# Sequence Changes in a Minibinder Against 5-Formyltetrahydrofolate Cyclo-Ligase

The target is 5-formyltetrahydrofolate cyclo-ligase from Flavobacteriales.

Target sequence: MDKFTARKKYQTLRSKLSKNKILDLSIKIANNCLDLNIWSNENYHIYLSIDKKNEVDTKPIINILDGRQKNIIISKSDFKTYSLKNYLLNEDVILKENKYGIPEPINGIQINSDIIDVVFVPLLAYDSKGNRVGYGKGFYDRFLENLGSKTIKIGLSFFPPELLITNIDEKDIKLDYCVSPEKIFNFL

Starting binder sequence, the first parent sequence: MSRSKRIKAYRQAEREAKKAFKKGEETFRLFFFFGGRLHSFEATKENVDELIELLKNNPEKLVELLKQ

In silico complex, binder last:
Amino acid sequence: MDKFTARKKYQTLRSKLSKNKILDLSIKIANNCLDLNIWSNENYHIYLSIDKKNEVDTKPIINILDGRQKNIIISKSDFKTYSLKNYLLNEDVILKENKYGIPEPINGIQINSDIIDVVFVPLLAYDSKGNRVGYGKGFYDRFLENLGSKTIKIGLSFFPPELLITNIDEKDIKLDYCVSPEKIFNFL
Amino acid sequence: MSRSKRIKAYRQAEREAKKAFKKGEETFRLFFFFGGRLHSFEATKENVDELIELLKNNPEKLVELLKQ
Repeated sequence: MDKFTARKKYQTLRSKLSKNKILDLSIKIANNCLDLNIWSNENYHIYLSIDKKNEVDTKPIINILDGRQKNIIISKSDFKTYSLKNYLLNEDVILKENKYGIPEPINGIQINSDIIDVVFVPLLAYDSKGNRVGYGKGFYDRFLENLGSKTIKIGLSFFPPELLITNIDEKDIKLDYCVSPEKIFNFL
Repeated sequence: MSRSKRIKAYRQAEREAKKAFKKGEETFRLFFFFGGRLHSFEATKENVDELIELLKNNPEKLVELLKQ
């Protein structure tokens, strides 16, 4: 299955999920994350889910990270450069939706990407080799390129992997894991 | 990394409840991490303040009530 077909397939599958189902599945995904071998790390980057796109709701995972006293790093998108600016998430951070409906920090402490130990990666689809398909704008492709080689990369998905997704750039950074409601997929 | 203020689960629950009721929702699912796992409960306008107060002051009791 090529990346364009996969993108369309999983956008359609996500559009069929109700709000209550998304939260149910996202809580299962979050509880499955407890079984990952990541919890000795300190610095975790996580995306803020976009309700309009029926994404995995990351608020349950953020709740776990906070309860385990981890440093939580979120991002603001820069649409001029297709890059992410990283901010520490704490009680004082104010989140507001931008004109695209994307939640983002309007204040806070900026964080350098080189300290990030674990990153949760948004995706539409992924395959059995850890390749991923996003929305096609390259934000996470650029972001992942700037991370250290030891940074753990974790996809979140409601769905199992495809066997193989074709037409993927070989330079793109692969996932180490993807967590679904049913199980953790390991690509190492 | 420097010290930072931690997110308080009950304050997040308050914000999410206000957001849901502003959108006209009758019920919504809240969640919290306690005792090494993530728990969730269904809240309404009628009971949300009591449930959030339990989350703030006695999350163990809240977990017990959710098992019933």

Every structure and every effect on binding described here is computed, a reasonable guess from a prediction model and not a laboratory measurement.

## 1. R29L

Provided R29L is present, the binder's hold on the target is predicted to loosen. Position 29 is in the binder's first strand. In the parent sequence, R29 rests against target L23 and forms a salt bridge with target D24. In the mutant, L29 touches L23 and I27 but has no charge to offer D24. The loss of that ion pair probably contributes, since a little extra greasy contact does not replace it. The binder also shifts in its modelled position, so other contacts change too. R29 stays.

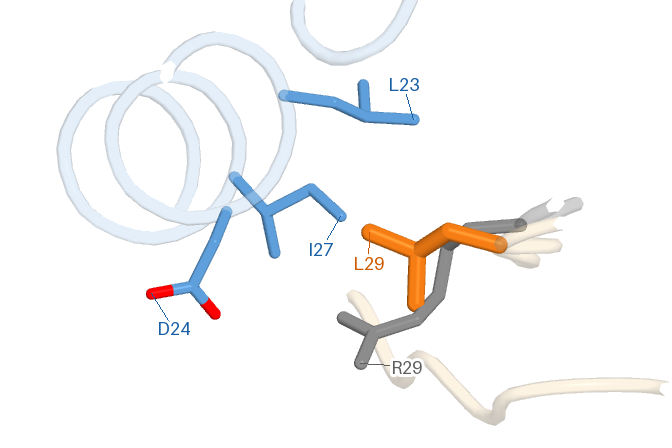
Close-up of R29L with the old side chain in gray, the new one in orange and target residues L23, D24 and I27 in blue. These views use one predicted model apiece and draw its polar contacts as dashes; only those that persist from model to model count as bonds in the text.

## 2. S40L

Introducing S40L into the binder leaves its predicted affinity for the target about unchanged. S40, in the second strand, makes only marginal contact with target I27. The larger, hydrophobic L40 reaches target L23 instead. Elsewhere, binder R29 gains contact with N20 and R37 with N31, while K5 loses a backbone hydrogen bond to E91 and R6 loses its contacts with Q69 and K70. The new hydrophobic contact may simply be offset by these losses. The parent sequence keeps S40.

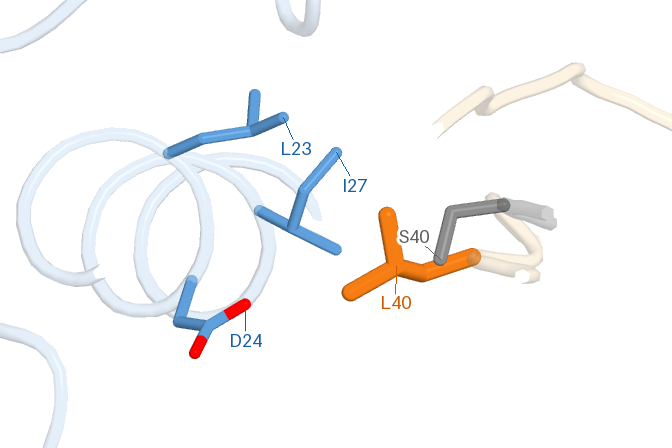
Close-up of S40L with target residues L23, D24 and I27.

## 3. L38M

Binding with L38M is predicted to hold at about the same level. L38 is in the second strand, where it lies against target I27, P60, N63 and I64, and its backbone hydrogen-bonds to N31. M38 keeps every one of these contacts. Methionine is also hydrophobic and similar in size, which probably explains why so little changes locally. The binder does shift, trading some helix contacts for a K23 salt bridge with D51. The mutation is not carried forward.

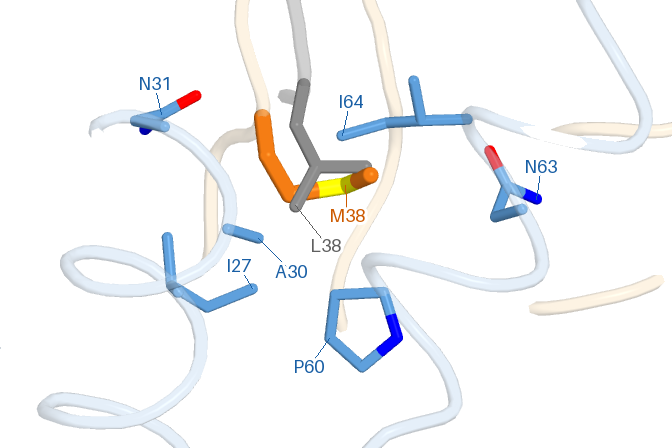
Close-up of L38M with target residues I27, A30, N31, P60, N63 and I64.

## 4. F33Y

F33Y on the target: probable improvement. Position 33 is in the first strand. F33 nestles among target L34, N63, I64, G67 and R68, with a backbone hydrogen bond to N63. Y33 keeps that backbone bond and most of the surrounding contacts, though not the one with L34, and adds a hydrogen bond to R68. Tyrosine is phenylalanine plus a polar hydroxyl, so the new bond is a plausible source of the gain, though not a proven one. The mutation is carried forward, and the parent sequence now has Y33.

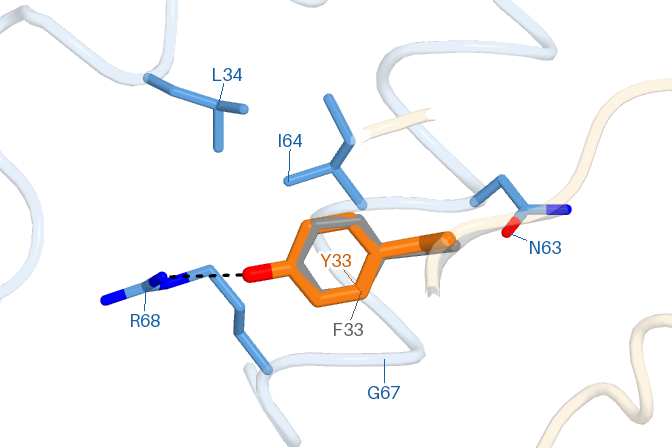
Close-up of F33Y with target residues L34, N63, I64, G67 and R68.

## 5. L38K

Here L38K is examined, again in the second strand. Binding to the target is predicted to be severely diminished by it. In the parent sequence, L38 covers target I27, P60 and I64 while its backbone bonds to N31. With K38, the model no longer places the binder on the target with any confidence, so there are no new contacts to read. A likely reason is that a charged side chain is poorly suited to a mostly hydrophobic patch. The parent sequence keeps L38.

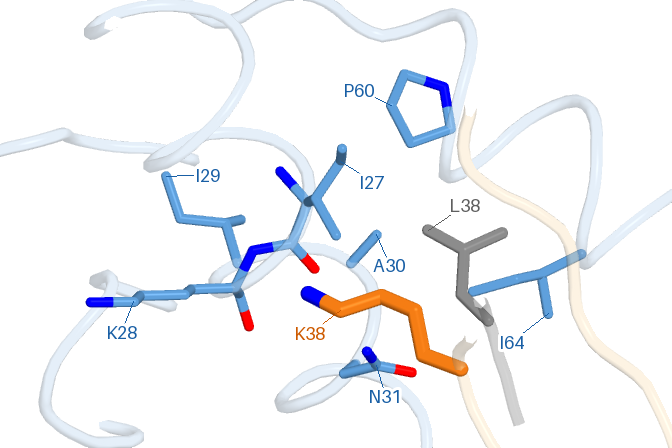
Close-up of L38K, laid onto the earlier design's pose, with target residues I27, K28, I29, A30, N31, P60 and I64.

## 6. F31M

Entry F31M, predicted effect: about neutral for binding. F31 is in the first strand and touches target L23, I27, K59, P60 and N63. M31 keeps I27, K59 and P60 but gives up L23 and N63. As the binder shifts, K8 gains a salt bridge with E91 and R37 reaches N31, while E16 leaves K59 and Y33 leaves N63. Methionine is still hydrophobic, which may be enough to hold the core of this contact. The mutation is not carried forward.

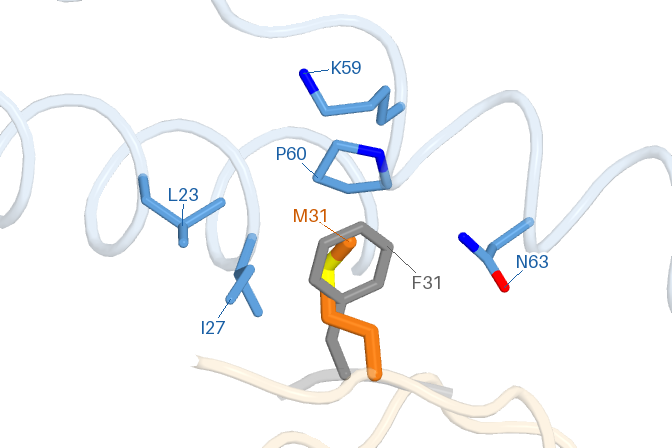
Close-up of F31M with target residues L23, I27, K59, P60 and N63.

## 7. E16R

Provided E16R is present, the binder's hold on the target is expected to stay about the same. E16 is in the binder's first helix and sits against target K59, a residue of opposite charge. R16 reverses the charge and contacts L23 instead. Since the reversal costs nothing visible, the E16 contact with K59 is probably not a major contributor. The parent sequence keeps E16.

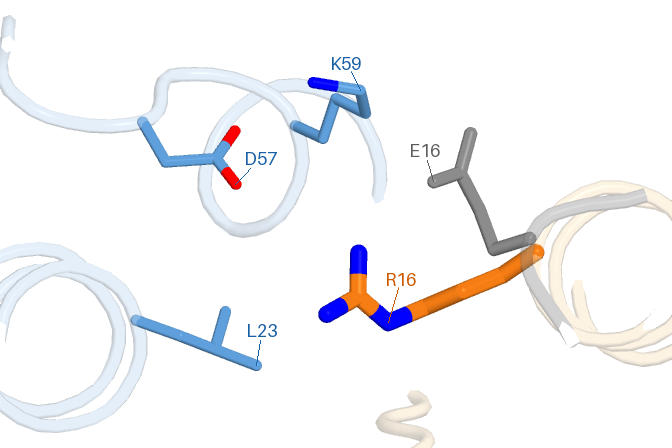
Close-up of E16R with target residues L23, D57 and K59.

## 8. K5H

Introducing K5H into the binder leaves its predicted affinity for the target roughly unchanged. K5, near the start of the first helix, forms a salt bridge with target D92. H5 loses that pairing and rests on Q69 instead. Histidine is a weaker partner for an acid than lysine because it is often uncharged, yet no penalty appears, so this salt bridge probably matters little. The mutation is dropped and K5 remains.

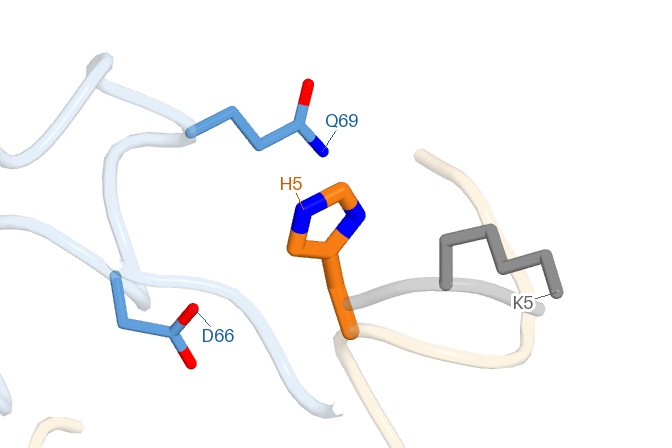
Close-up of K5H, with the old binder laid onto the new pose and target residues D66 and Q69 drawn.

## 9. F31L

Binding with F31L is predicted to hold at about the parent level. In the first strand, F31 spans target L23, I27, K59, P60 and N63, whereas the smaller L31 keeps only I27 and P60. The binder shifts much as it does with M31: K8 pairs with E91, R37 meets N31, and E16 and Y33 each lose a contact. Both replacements keep a hydrophobic side chain against I27 and P60, which may be what position 31 chiefly needs. The parent sequence retains F31.

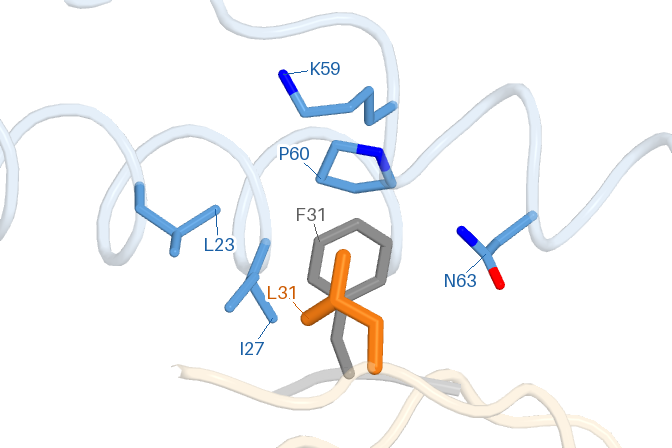
Close-up of F31L with target residues L23, I27, K59, P60 and N63.

## 10. K8R

K8R on the target: probable impairment. K8, in the first helix, lies at the edge of the interface with only a slight contact to target E91. R8 turns to target D66 and forms a salt bridge with it. Arginine and lysine are both positively charged, and the mutant appears to gain an ion pair, so the contacts do not explain the poorer prediction. It is a useful warning that an added salt bridge does not guarantee a better binder. K8 stays.

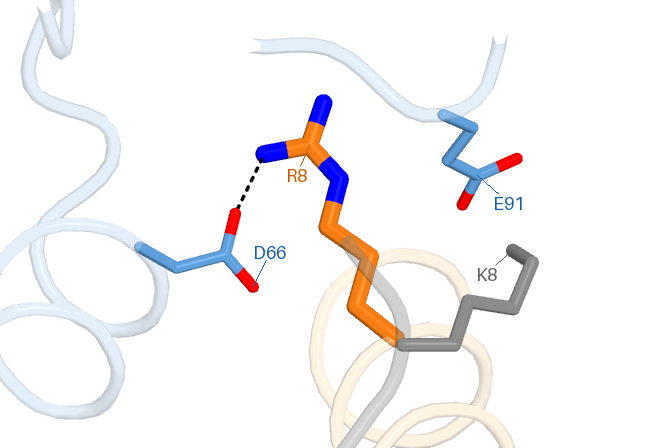
Close-up of K8R with target residues D66 and E91.

## 11. Y33A

Here Y33A is examined, at the first-strand position changed earlier. Binding to the target is predicted to be about unaffected by it. Y33 bonds to R68, touches N63, I64 and G67, and hydrogen-bonds to N63 through its backbone. A33 has no steady contact with the target at all. The binder shifts, and K5 gains a backbone hydrogen bond to Q69 while R6 moves against R68, a residue of like charge. The new position may compensate for the lost side chain, but the contacts do not settle it. Y33 remains in the parent sequence, with its importance less certain than its many contacts suggest.

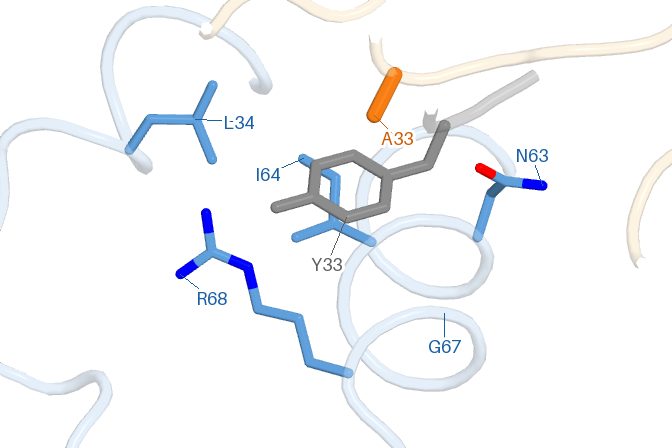
Close-up of Y33A with target residues L34, N63, I64, G67 and R68.

## 12. L38Y

Entry L38Y, expected effect: strongly unfavorable for binding. The second-strand L38 rests on target I27, P60 and I64, with its backbone bonded to N31. With Y38, the model cannot settle on a reliable placement for the binder. Tyrosine is bulkier than leucine and carries a polar group, and either feature could be a poor match for this site. The mutation is not carried forward.

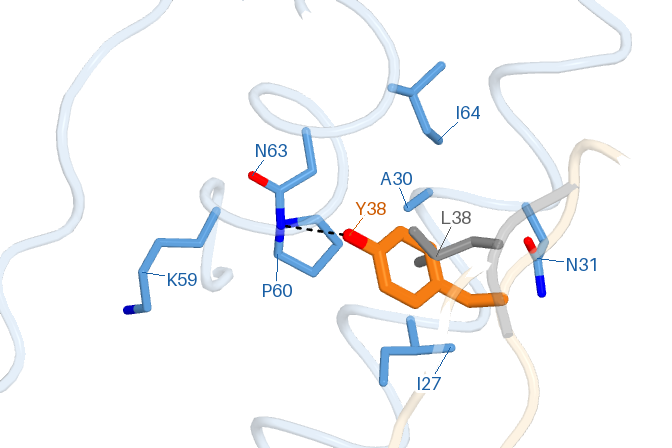
Close-up of L38Y with target residues I27, A30, N31, K59, P60, N63 and I64.

## 13. Q12Y

Provided Q12Y is present, the binder's hold on the target is predicted to remain about the same. Q12 is in the first helix and only grazes target K59 and N63. In the mutant, the binder adopts a different pose, with Y12 against K96 and I106. Because the whole arrangement changes, the result says little about what tyrosine would do at the original site. The parent sequence keeps Q12.

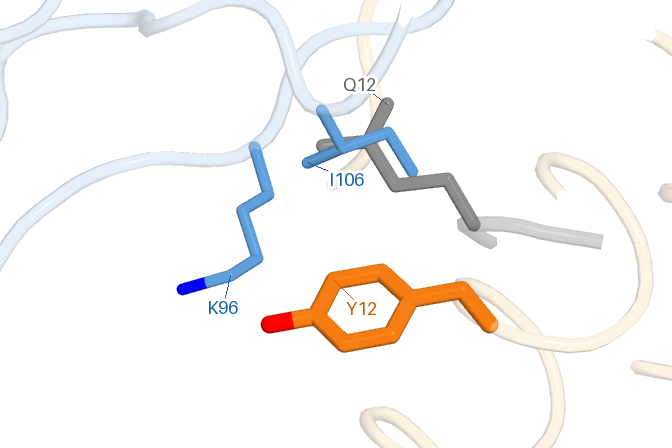
Close-up of Q12Y, with the old binder laid onto the new pose and target residues K96 and I106 drawn.

## 14. L38F

Introducing L38F into the binder greatly decreases its predicted affinity for the target. L38 again starts from contacts with target I27, P60 and I64 and a backbone hydrogen bond to N31. F38 leaves the model without a trustworthy placement. Phenylalanine is fully hydrophobic, so greasiness alone does not satisfy this position; the larger aromatic ring is probably too bulky for it. L38 stays.

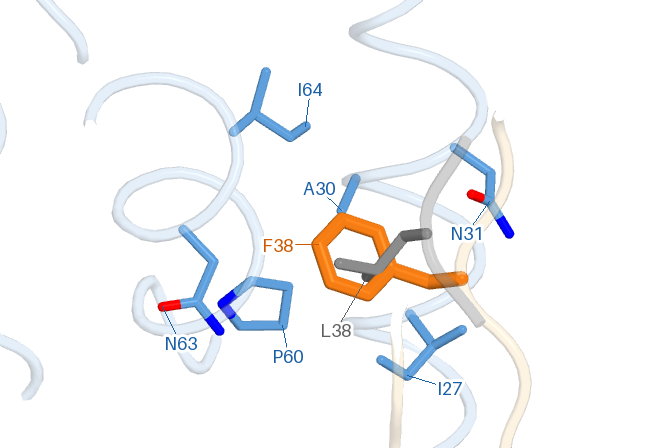
Close-up of L38F with target residues I27, A30, N31, P60, N63 and I64.

## 15. Q12R

Binding with Q12R is predicted to improve. At this first-helix position, the neutral Q12 makes only faint contact with target K59 and N63. R12 forms a salt bridge with target D66. Pairing a positive side chain with this acid is a reasonable explanation for the gain. R6 also hydrogen-bonds to the backbone of Q69 and K70, while F31 and Y33 lose their contacts with N63, so the change is not purely local. The mutation is carried forward, and the parent sequence now has R12 and Y33.

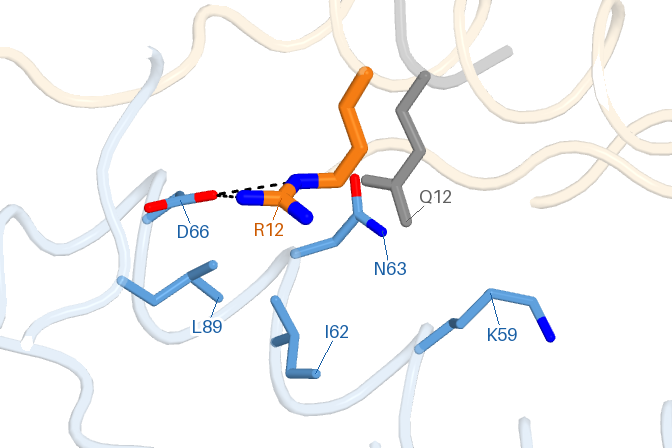
Close-up of Q12R with target residues K59, I62, N63, D66 and L89.

## 16. L38V

L38V on the target: probable improvement. In the second strand, L38 contacts target I27, P60 and I64, and its backbone bonds to N31. V38 keeps the backbone bond, P60 and I64 but gives up I27. Y33 regains contact with N63, while R6 loses its bonds to Q69 and K70. The contact tally does not explain a gain, though valine's smaller hydrophobic side chain may suit the space better. The mutation is carried forward.

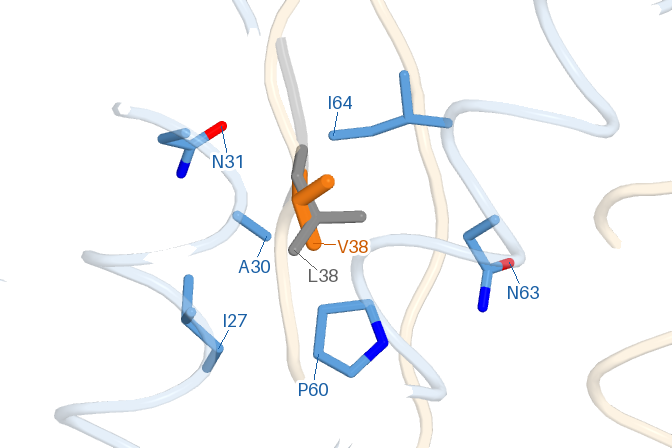
Close-up of L38V with target residues I27, A30, N31, P60, N63 and I64.

## The best design

The best design combines F33Y, Q12R and L38V, and its binding is predicted to be far better than that of the starting binder.

Final binder sequence: MSRSKRIKAYRRAEREAKKAFKKGEETFRLFFYFGGRVHSFEATKENVDELIELLKNNPEKLVELLKQ

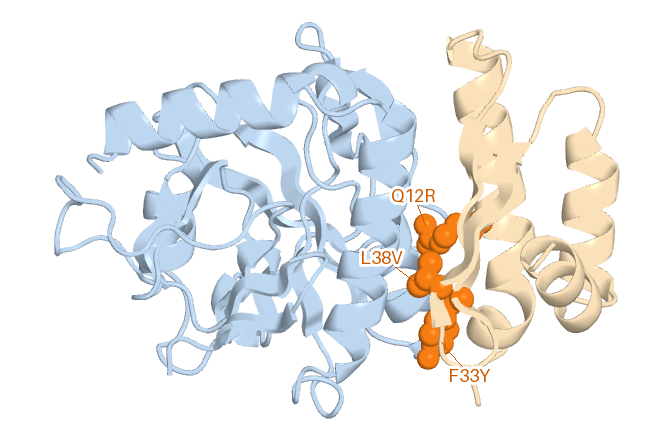
The whole final complex, with the target in pale blue, the binder in pale orange and the side chains that differ from the start as orange spheres.

## What this target wants from a binder

The predictions favor a two-part interface: a hydrophobic center on the binder's strands, bordered by well-placed positive charges. Position 38 is the most sensitive. It faces P60 and I64 and favors a compact, unbranched or branched aliphatic side chain: valine does best, leucine and methionine are tolerated, and lysine, tyrosine and phenylalanine are all predicted to be very damaging. Charge and aromatic bulk are best avoided there.

Position 31 needs a hydrophobic side chain against I27 and P60, but phenylalanine, leucine and methionine serve about equally well. Position 33 favors tyrosine over phenylalanine, perhaps through R68, yet alanine scores no clear loss, so that preference remains tentative.

Among the charges, arginine at 29 is worth keeping near D24, and arginine at 12 suits D66. Positive charge is not a universal remedy, however: arginine in place of lysine at 8 is predicted to hurt even while reaching D66. Positions 5 and 16 tolerate the changes tried, as does position 40, making them weaker places to look for gains.